# Shaping an antibody interface against ribonuclease VapC

The target is ribonuclease VapC from Hyphomicrobiales: MTISILVDTNILIDLVAVKAEPAHREWSSRLLLDSAEAGRLVVNTVVWAEATQDYRDEARLRTVLSPLAIAEEDLPFAAAFPAGQAYRLYREREGKRDRTLPDFLIGAHALVAGHRLLTRDGRRYRTYFPALDVIDPESHP

The starting binder is an antibody Fv: VH: EVQLVESGGGLVQPGGSLRLSCAASGFTFSNYRMNWVRQAPGKGLEWVSWIFKSDGDPYYADSVKGRFTISRDNAKNSLSLQMNSLRDEDTAVYYCARMERLGGYIAMDVWGQGTTVTVSS VL: DIQMTQSPSSVSASVGDRVTITCRASQGILKYLAWYQQKPGKAPKFLIYAASSLASGVPSRFSGSGSGTDFTLTISSLQPEDFATYYCLQLFIASFTFGGGTKVEIK

In silico complex, binder last:
Amino acid sequence: MTISILVDTNILIDLVAVKAEPAHREWSSRLLLDSAEAGRLVVNTVVWAEATQDYRDEARLRTVLSPLAIAEEDLPFAAAFPAGQAYRLYREREGKRDRTLPDFLIGAHALVAGHRLLTRDGRRYRTYFPALDVIDPESHP
Amino acid sequence: EVQLVESGGGLVQPGGSLRLSCAASGFTFSNYRMNWVRQAPGKGLEWVSWIFKSDGDPYYADSVKGRFTISRDNAKNSLSLQMNSLRDEDTAVYYCARMERLGGYIAMDVWGQGTTVTVSS
Amino acid sequence: DIQMTQSPSSVSASVGDRVTITCRASQGILKYLAWYQQKPGKAPKFLIYAASSLASGVPSRFSGSGSGTDFTLTISSLQPEDFATYYCLQLFIASFTFGGGTKVEIK
Repeated sequence: MTISILVDTNILIDLVAVKAEPAHREWSSRLLLDSAEAGRLVVNTVVWAEATQDYRDEARLRTVLSPLAIAEEDLPFAAAFPAGQAYRLYREREGKRDRTLPDFLIGAHALVAGHRLLTRDGRRYRTYFPALDVIDPESHP
Repeated sequence: EVQLVESGGGLVQPGGSLRLSCAASGFTFSNYRMNWVRQAPGKGLEWVSWIFKSDGDPYYADSVKGRFTISRDNAKNSLSLQMNSLRDEDTAVYYCARMERLGGYIAMDVWGQGTTVTVSS
Repeated sequence: DIQMTQSPSSVSASVGDRVTITCRASQGILKYLAWYQQKPGKAPKFLIYAASSLASGVPSRFSGSGSGTDFTLTISSLQPEDFATYYCLQLFIASFTFGGGTKVEIK
């Protein structure tokens, strides 16, 4: 059975951004390559939108990422409800709005599609989606 | 043989404090999320809290938030529940339970036998 | 929070009977539901995960079904050791919630 891994925005940014912190780039690149060897990598529409806001040429981004053979997957409608519920609980518990709905859409997508989630910042995903299998620096230092 | 053994239950007055412990054996404790679940006399099960494998934000039921603190010591294979500002309604048998991942799902697959907390004036 | 409503609260049945227990979530929870069996004075025993998947060692007379909001646990032919209280548990988003329980007792 092929392992499928949804790649979070911060992983792509760590790989491609000129100003990425070296330790972040090193970790994200290693886990991304290890994940590509272990299974199928996926990005969704939300991740792509966020990654491209810092990367003006889409064709260049595709070229840089092409060796990883990342599959593009639409955000499923089934992710909307769990994302909205998680976001509501986040606002109620945290009392602030320093996170946006797109993050919860990414987590909810991975949850309903059965993907593992590769991210550098996994704490809130694990908190709000307890069944989600998160690959982050805590689980994979 | 996977085992969870709770301890630290007892009689305490309202407003008091008590610390529960759960000793784990027969598995790699640090690989598992853990839960506390309670059951008041003659009542159903009530989930209390869970904690991540090594570090991270715990999560609490609204009924205990702000009063209870879940923690773990992976070097000692120990789960703890610090209970402060205890109330009559906290009287229950307290279970620790291991959370297992089963494919893309989770469940509390292994339970201890429980420790009894009685909050009474 | 997600409320879990179990029905019936109790059922009287005889050995050999088919028993059906229902659990309803106050919102959709996909298949993030587990079932537990508890006998008096004992810890709960894990029966079913993912709404329908049997835990290791659970007899095949137990089955689960459902998705979304409506879930059932069925015991196809009740045995003496099955007289117990049964709980559903939702494990969907952030917090977990048990149903109120269903006591299966001898008729």

Residues are numbered sequentially along each chain, without an antibody numbering scheme. The site on VapC combines a largely nonpolar surface (Phe81, Pro82, Leu111, Val112), a stretch from Thr127 to Leu132 with accessible backbone, and charged residues including Arg93, Arg123, Arg126, Asp133 and Glu138. The light chain covers the nonpolar surface, the heavy chain faces the charges, and both meet around target Pro130.

All structures and effects here are computed, not measured, with outcomes reflecting how a prediction model rates the interface. Each candidate is built on, and compared with, the best design so far, called the template.

## 1. Heavy-chain Gly56, light-chain Phe96

With lysine in place of heavy-chain Gly56 and threonine in place of light-chain Phe96, computed binding goes down sharply. In the template, the glycine grazes target Arg123 and Glu138, while the phenylalanine rests on target Pro130. The candidate yields no reliable structure, so charge repulsion near Arg123 and lost cover over Pro130 are only possibilities.

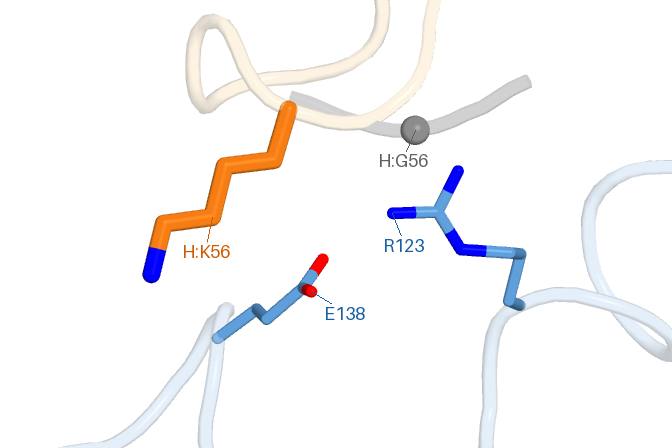
Lysine in place of heavy-chain Gly56 near target Arg123 and Glu138, with the old residue gray, the new orange and the target blue. Here and below, any dashes link polar atoms that lie close in one sampled model; a bond that most other predictions lack is treated as absent in the text.

## 2. Heavy-chain Trp50 and Tyr59

This candidate has leucine in place of heavy-chain Trp50 and phenylalanine in place of heavy-chain Tyr59, and is predicted to bind far more weakly. Both original rings lie against target Thr127, and the tyrosine also meets target Arg93. Losing either the broad indole or the hydroxyl could matter, but the modelled complex is too uncertain to say.

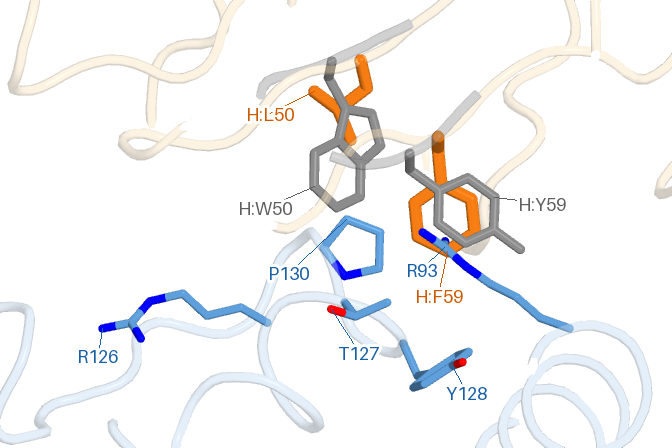
Leucine and phenylalanine at heavy-chain 50 and 59, with target Arg93, Thr127 and Pro130.

## 3. Light-chain Ala94

Serine in place of light-chain Ala94 is predicted to be harmful. The alanine forms a backbone-to-backbone hydrogen bond with target Tyr128, which serine could in principle keep. Without a dependable placement of the candidate, the contacts leave this result unexplained.

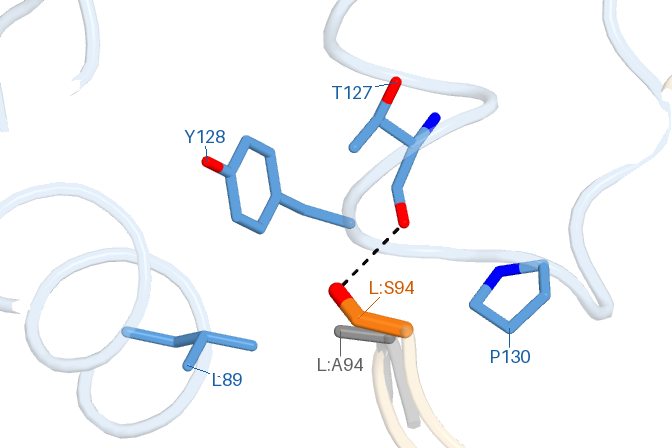
Serine at light-chain 94, with target Thr127 and Tyr128.

## 4. Heavy-chain Phe52, light-chain Leu30

With tyrosine in place of heavy-chain Phe52 and glutamine in place of light-chain Leu30, computed binding goes up. The ring at 52 stays against target Arg126 and trades Thr127 for Glu138, charged surroundings that plausibly suit a hydroxyl. Glutamine settles against target Val112, which leucine only brushed. Nearby, light-chain Phe92 gains contact with target Leu111, while light-chain Ile93 loses target Ala86. Either mutation may be responsible, and both enter the template.

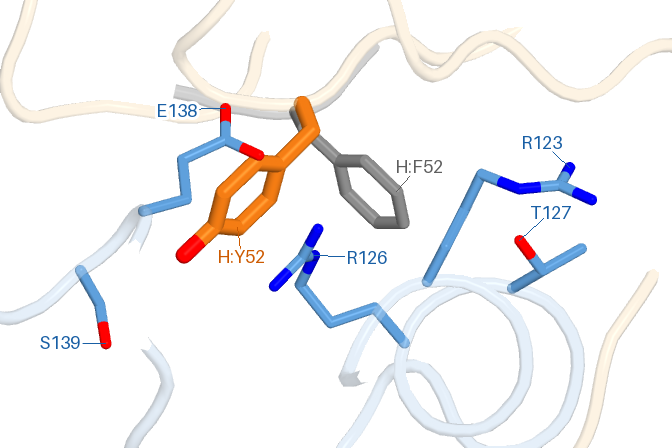
Tyrosine at heavy-chain 52, with target Arg126, Thr127 and Glu138.

## 5. Heavy-chain Arg33, light-chain Ala94

Isoleucine in place of both heavy-chain Arg33 and light-chain Ala94 is predicted to be very harmful. The arginine donates a hydrogen bond to the backbone of target Pro130, which an isoleucine side chain cannot do. The alanine sits close against target Tyr128, where a branched residue might crowd their backbone bond. Both explanations are inferences, as no trustworthy complex emerges.

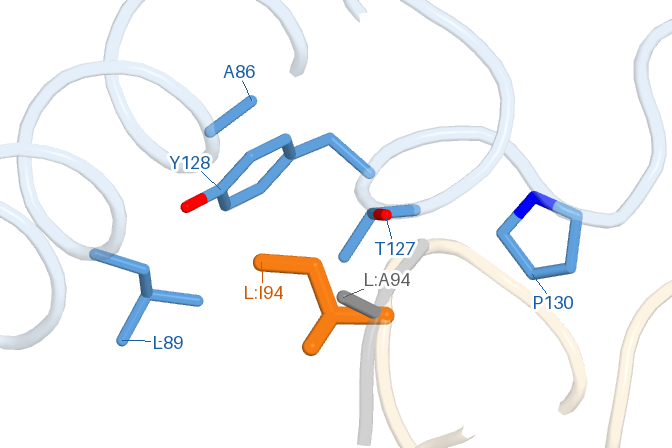
Isoleucine at light-chain 94, with target Leu89, Tyr128 and Pro130.

## 6. Light-chain Ala94

On the present template, serine in place of light-chain Ala94 is predicted to be harmless, with no real gain. The backbone bond to target Tyr128 survives, though packing against that residue lapses. Heavy-chain Trp50 gains target Pro130, while heavy-chain Asp57 loses a salt bridge to target Arg126, perhaps an even exchange. Alanine stays, but comparison with candidate 3 shows that a mutation's effect depends on its background.

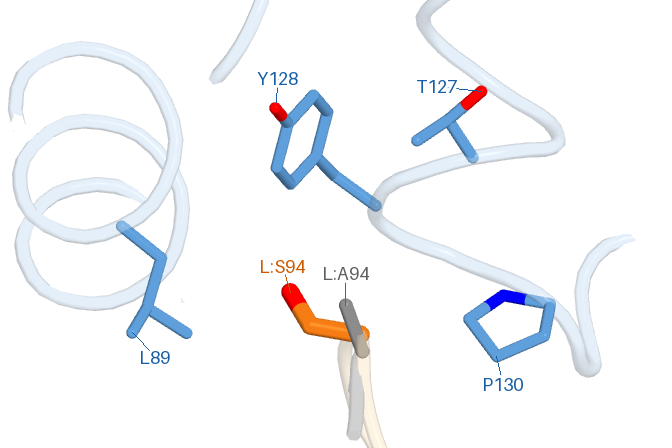
Serine at light-chain 94, with target Leu89, Thr127 and Tyr128.

## 7. Heavy-chain Trp50, light-chain Phe92

Given serine in place of heavy-chain Trp50 and isoleucine in place of light-chain Phe92, the antibody is predicted to bind much more weakly. The tryptophan covers target Thr127, and the phenylalanine spans target Pro82 and Leu111. Removing two aromatic faces probably costs packing, although the candidate cannot be positioned with confidence.

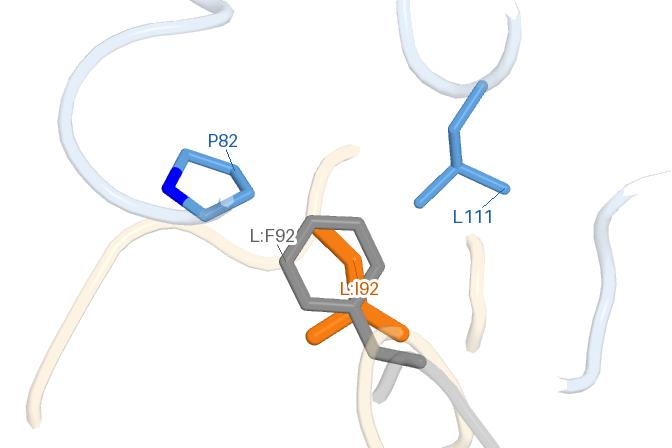
Isoleucine at light-chain 92, with target Pro82 and Leu111.

## 8. Heavy-chain Gly104

Arginine in place of heavy-chain Gly104 is predicted to be helpful. Glycine hardly reaches target Ala131, whereas arginine hydrogen-bonds to the backbone of target Leu111 and Val112 and lies against Gly114. A target helix ends here, and free carbonyls at helix ends are natural partners for a positive hydrogen-bond donor. This single mutation earns the credit and joins the template.

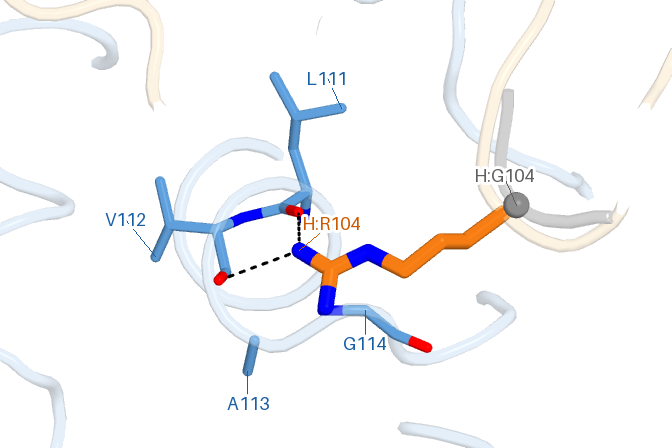
Arginine at heavy-chain 104, with target Leu111, Val112 and Gly114.

## 9. Light-chain Ile93 and Phe96

This candidate has leucine in place of both light-chain Ile93 and Phe96, and is predicted to bind more tightly. Position 93 keeps target Phe129 and adds Ala86 and Leu89, while position 96 still covers target Pro130. Heavy-chain Lys65 also gains a hydrogen bond to the backbone of target Arg93. Leucine branches farther out than isoleucine and may fit this nonpolar patch better, but the two effects are not separated. Both are carried forward.

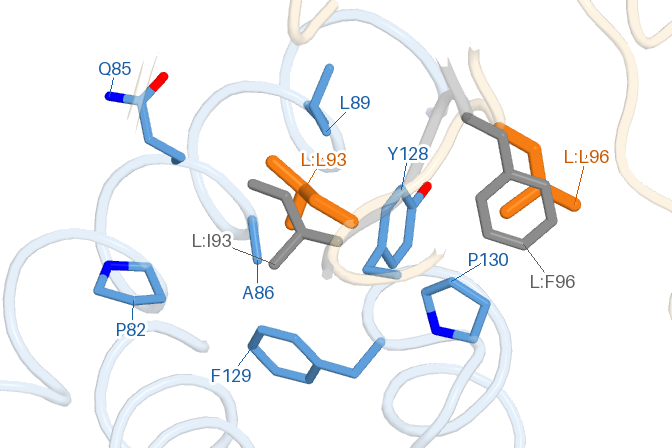
Leucines at light-chain 93 and 96, with target Ala86, Leu89, Phe129 and Pro130.

## 10. Light-chain Ala94 and Ser95

With serine in place of light-chain Ala94 and proline in place of light-chain Ser95, computed binding goes up. The new serine preserves the contacts with target Tyr128 and adds a hydrogen bond to the backbone of Thr127. Proline gives up a hydrogen bond to target Arg93 and only skims Leu89. Since serine alone did not help earlier templates, proline may stiffen the loop in a shape that lets the hydroxyl engage. The template takes both.

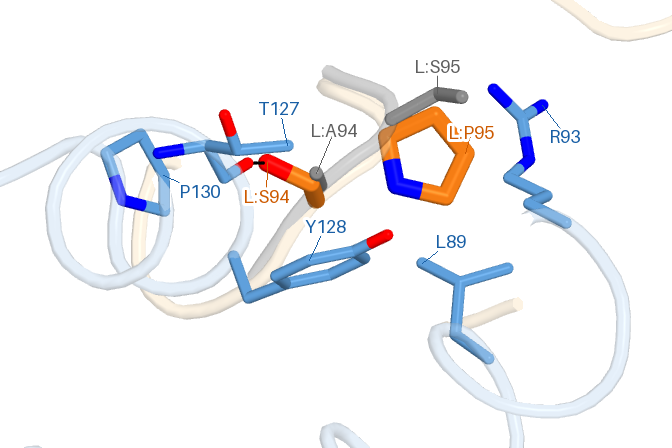
Serine and proline at light-chain 94 and 95, with target Arg93, Thr127 and Tyr128.

## 11. Light-chain Gln27 and Leu91

Valine in place of light-chain Gln27, with alanine in place of light-chain Leu91, leaves computed binding about level. Valine leans on target Phe81 as glutamine does, and position 91 remains in marginal contact with target Pro130 and Ala131. Neither position seems demanding, and the template is unchanged.

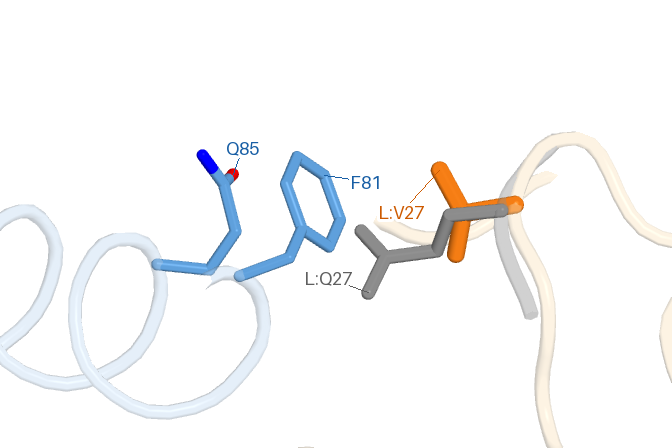
Valine at light-chain 27, with target Phe81 and Gln85.

## 12. Heavy-chain Asp57, light-chain Phe92

With glutamine in place of both heavy-chain Asp57 and light-chain Phe92, computed binding goes down steeply. Position 57 looks improved, shedding a like-charge approach to target Glu138 and gaining a hydrogen bond to Thr127. Position 92, however, keeps only target Leu111 and loses Pro82 and Val112, while light-chain Gln30 and Leu93 also lose contacts there. A polar amide on this nonpolar patch is the likelier cause, though it is not tested alone.

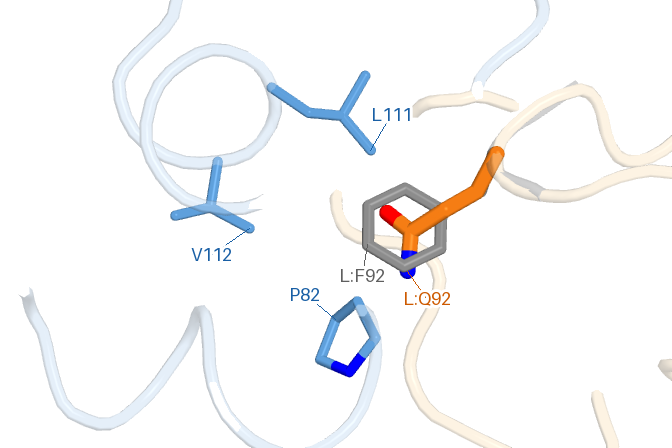
Glutamine at light-chain 92, with target Pro82, Leu111 and Val112.

## 13. Heavy-chain Arg101, light-chain Gln27

Given tyrosine in place of heavy-chain Arg101 and tryptophan in place of light-chain Gln27, the antibody is predicted to bind more weakly. Tyrosine retains the hydrogen bonds to the backbone of target Ala131 and Leu132 but forfeits the salt bridge to Asp133. Heavy-chain Arg104 also loses its bond to target Leu111. Tryptophan simply maintains contact with target Phe81, so suspicion falls mainly on the missing charge.

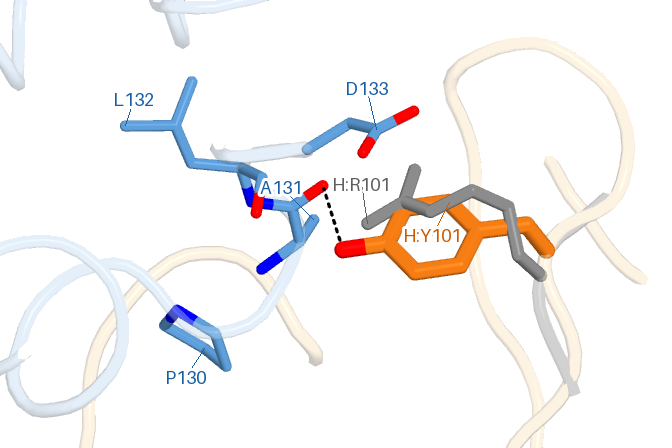
Tyrosine at heavy-chain 101, with target Ala131, Leu132 and Asp133.

## 14. Light-chain Pro95

Tyrosine in place of light-chain Pro95 is predicted to be harmful. It makes fuller contact with target Leu89 than proline does, so contacts do not explain the decline. The result fits the idea that proline contributes through loop shape.

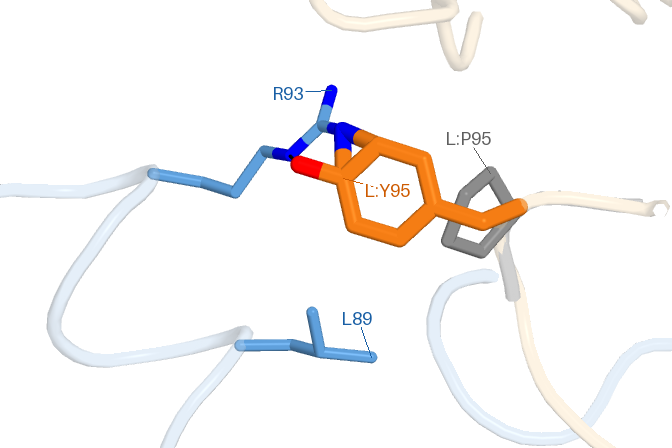
Tyrosine at light-chain 95, with target Leu89 and Arg93.

## 15. Light-chain Ser94 and Leu96

This candidate has arginine in place of light-chain Ser94 and valine in place of light-chain Leu96, and is predicted to bind far more weakly. Arginine keeps the backbone bond to target Tyr128, but loses serine's bond to Thr127 and brings positive charge near target Arg93. Heavy-chain Tyr59 loses its hold on that residue, and heavy-chain Trp50 parts from target Thr127. Valine still touches target Pro130, suggesting repulsion and crowding at 94, though valine may contribute.

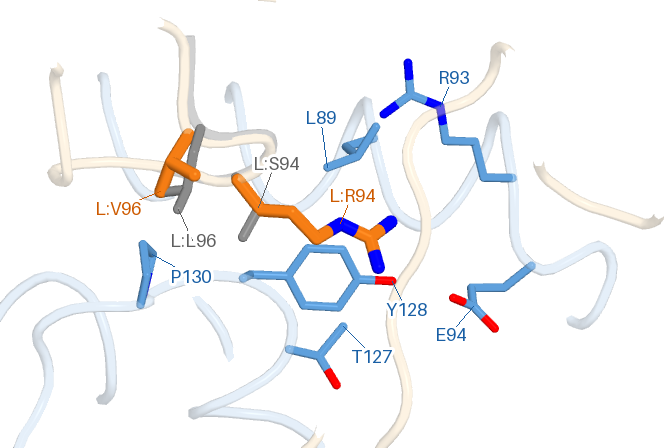
Arginine and valine at light-chain 94 and 96, with target Arg93, Tyr128 and Pro130.

## 16. Heavy-chain Gly56

Glutamine in place of heavy-chain Gly56 leaves computed binding essentially unchanged. Either residue scarcely meets target Arg123, and heavy-chain Tyr59 loses a hydrogen bond to target Arg93 at no evident cost. Glycine appears dispensable here, but the template retains it.

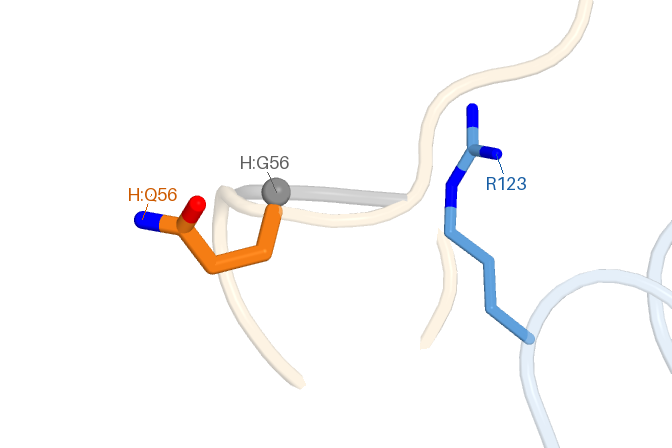
Glutamine at heavy-chain 56, with target Arg123.

## 17. Heavy-chain Trp50 and Arg104

With tyrosine in place of heavy-chain Trp50 and glutamate in place of heavy-chain Arg104, computed binding goes down. Tyrosine keeps target Pro130 and exchanges packing on Thr127 for hydrogen bonds to the backbone of Arg126 and Thr127. Glutamate cannot donate arginine's bonds to target Leu111 and Val112. In light of candidate 8, that loss probably matters, while tyrosine's own effect remains unknown.

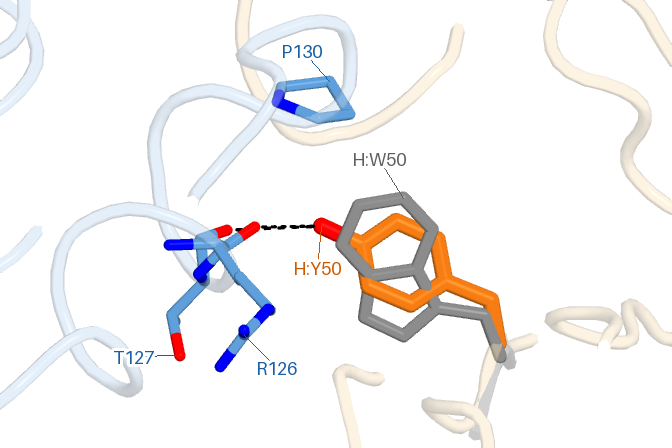
Tyrosine at heavy-chain 50, with target Arg126, Thr127 and Pro130.

## What VapC asks of a binder

Candidate 10 is the best design overall: VH: EVQLVESGGGLVQPGGSLRLSCAASGFTFSNYRMNWVRQAPGKGLEWVSWIYKSDGDPYYADSVKGRFTISRDNAKNSLSLQMNSLRDEDTAVYYCARMERLGRYIAMDVWGQGTTVTVSS VL: DIQMTQSPSSVSASVGDRVTITCRASQGIQKYLAWYQQKPGKAPKFLIYAASSLASGVPSRFSGSGSGTDFTLTISSLQPEDFATYYCLQLFLSPLTFGGGTKVEIK

It carries heavy-chain Tyr52 and Arg104 with light-chain Gln30, Leu93, Ser94, Pro95 and Leu96. Its interface is modelled with confidence, and it is predicted to bind far more tightly than the starting antibody.

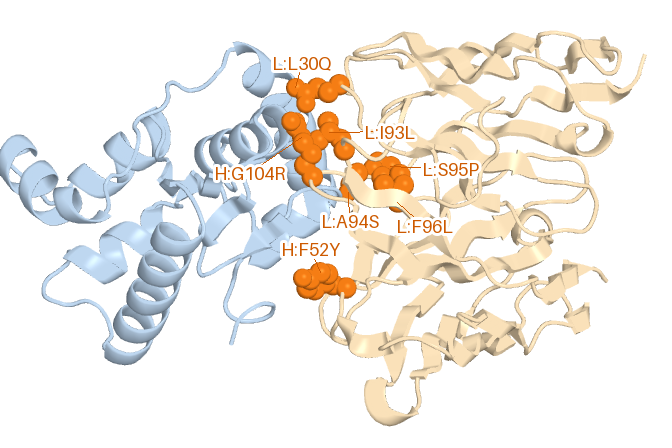
The final complex, with the target pale blue, the binder pale orange and the side chains that differ from the start as orange spheres.

In the heavy chain, the predictions favor long hydrogen-bond donors that reach the target's backbone: Arg33 to Pro130, Arg104 to Leu111 and Val112, and Arg101 to Ala131 and Leu132, with a salt bridge to Asp133. Only Arg104 is supported by an isolated mutation. They also favor aromatic residues at heavy-chain 50, 52 and 59, against target Arg93, Arg126 and Thr127.

In the light chain, they favor Phe92, Leu93 and Leu96 on the nonpolar surface, Gln30 beside target Val112, and a small Ser94, followed by Pro95, bonding to the backbone of target Thr127 and Tyr128. Light-chain 27 and 91 and heavy-chain 56 appear to allow some variation.

The changes to avoid, mostly inferred from paired mutations, are removing those heavy-chain arginines, stripping the rings from heavy-chain 50 or light-chain 92, and putting bulk or positive charge at light-chain 94. Added contact alone does not ensure tighter predicted binding, as tyrosine at light-chain 95 shows.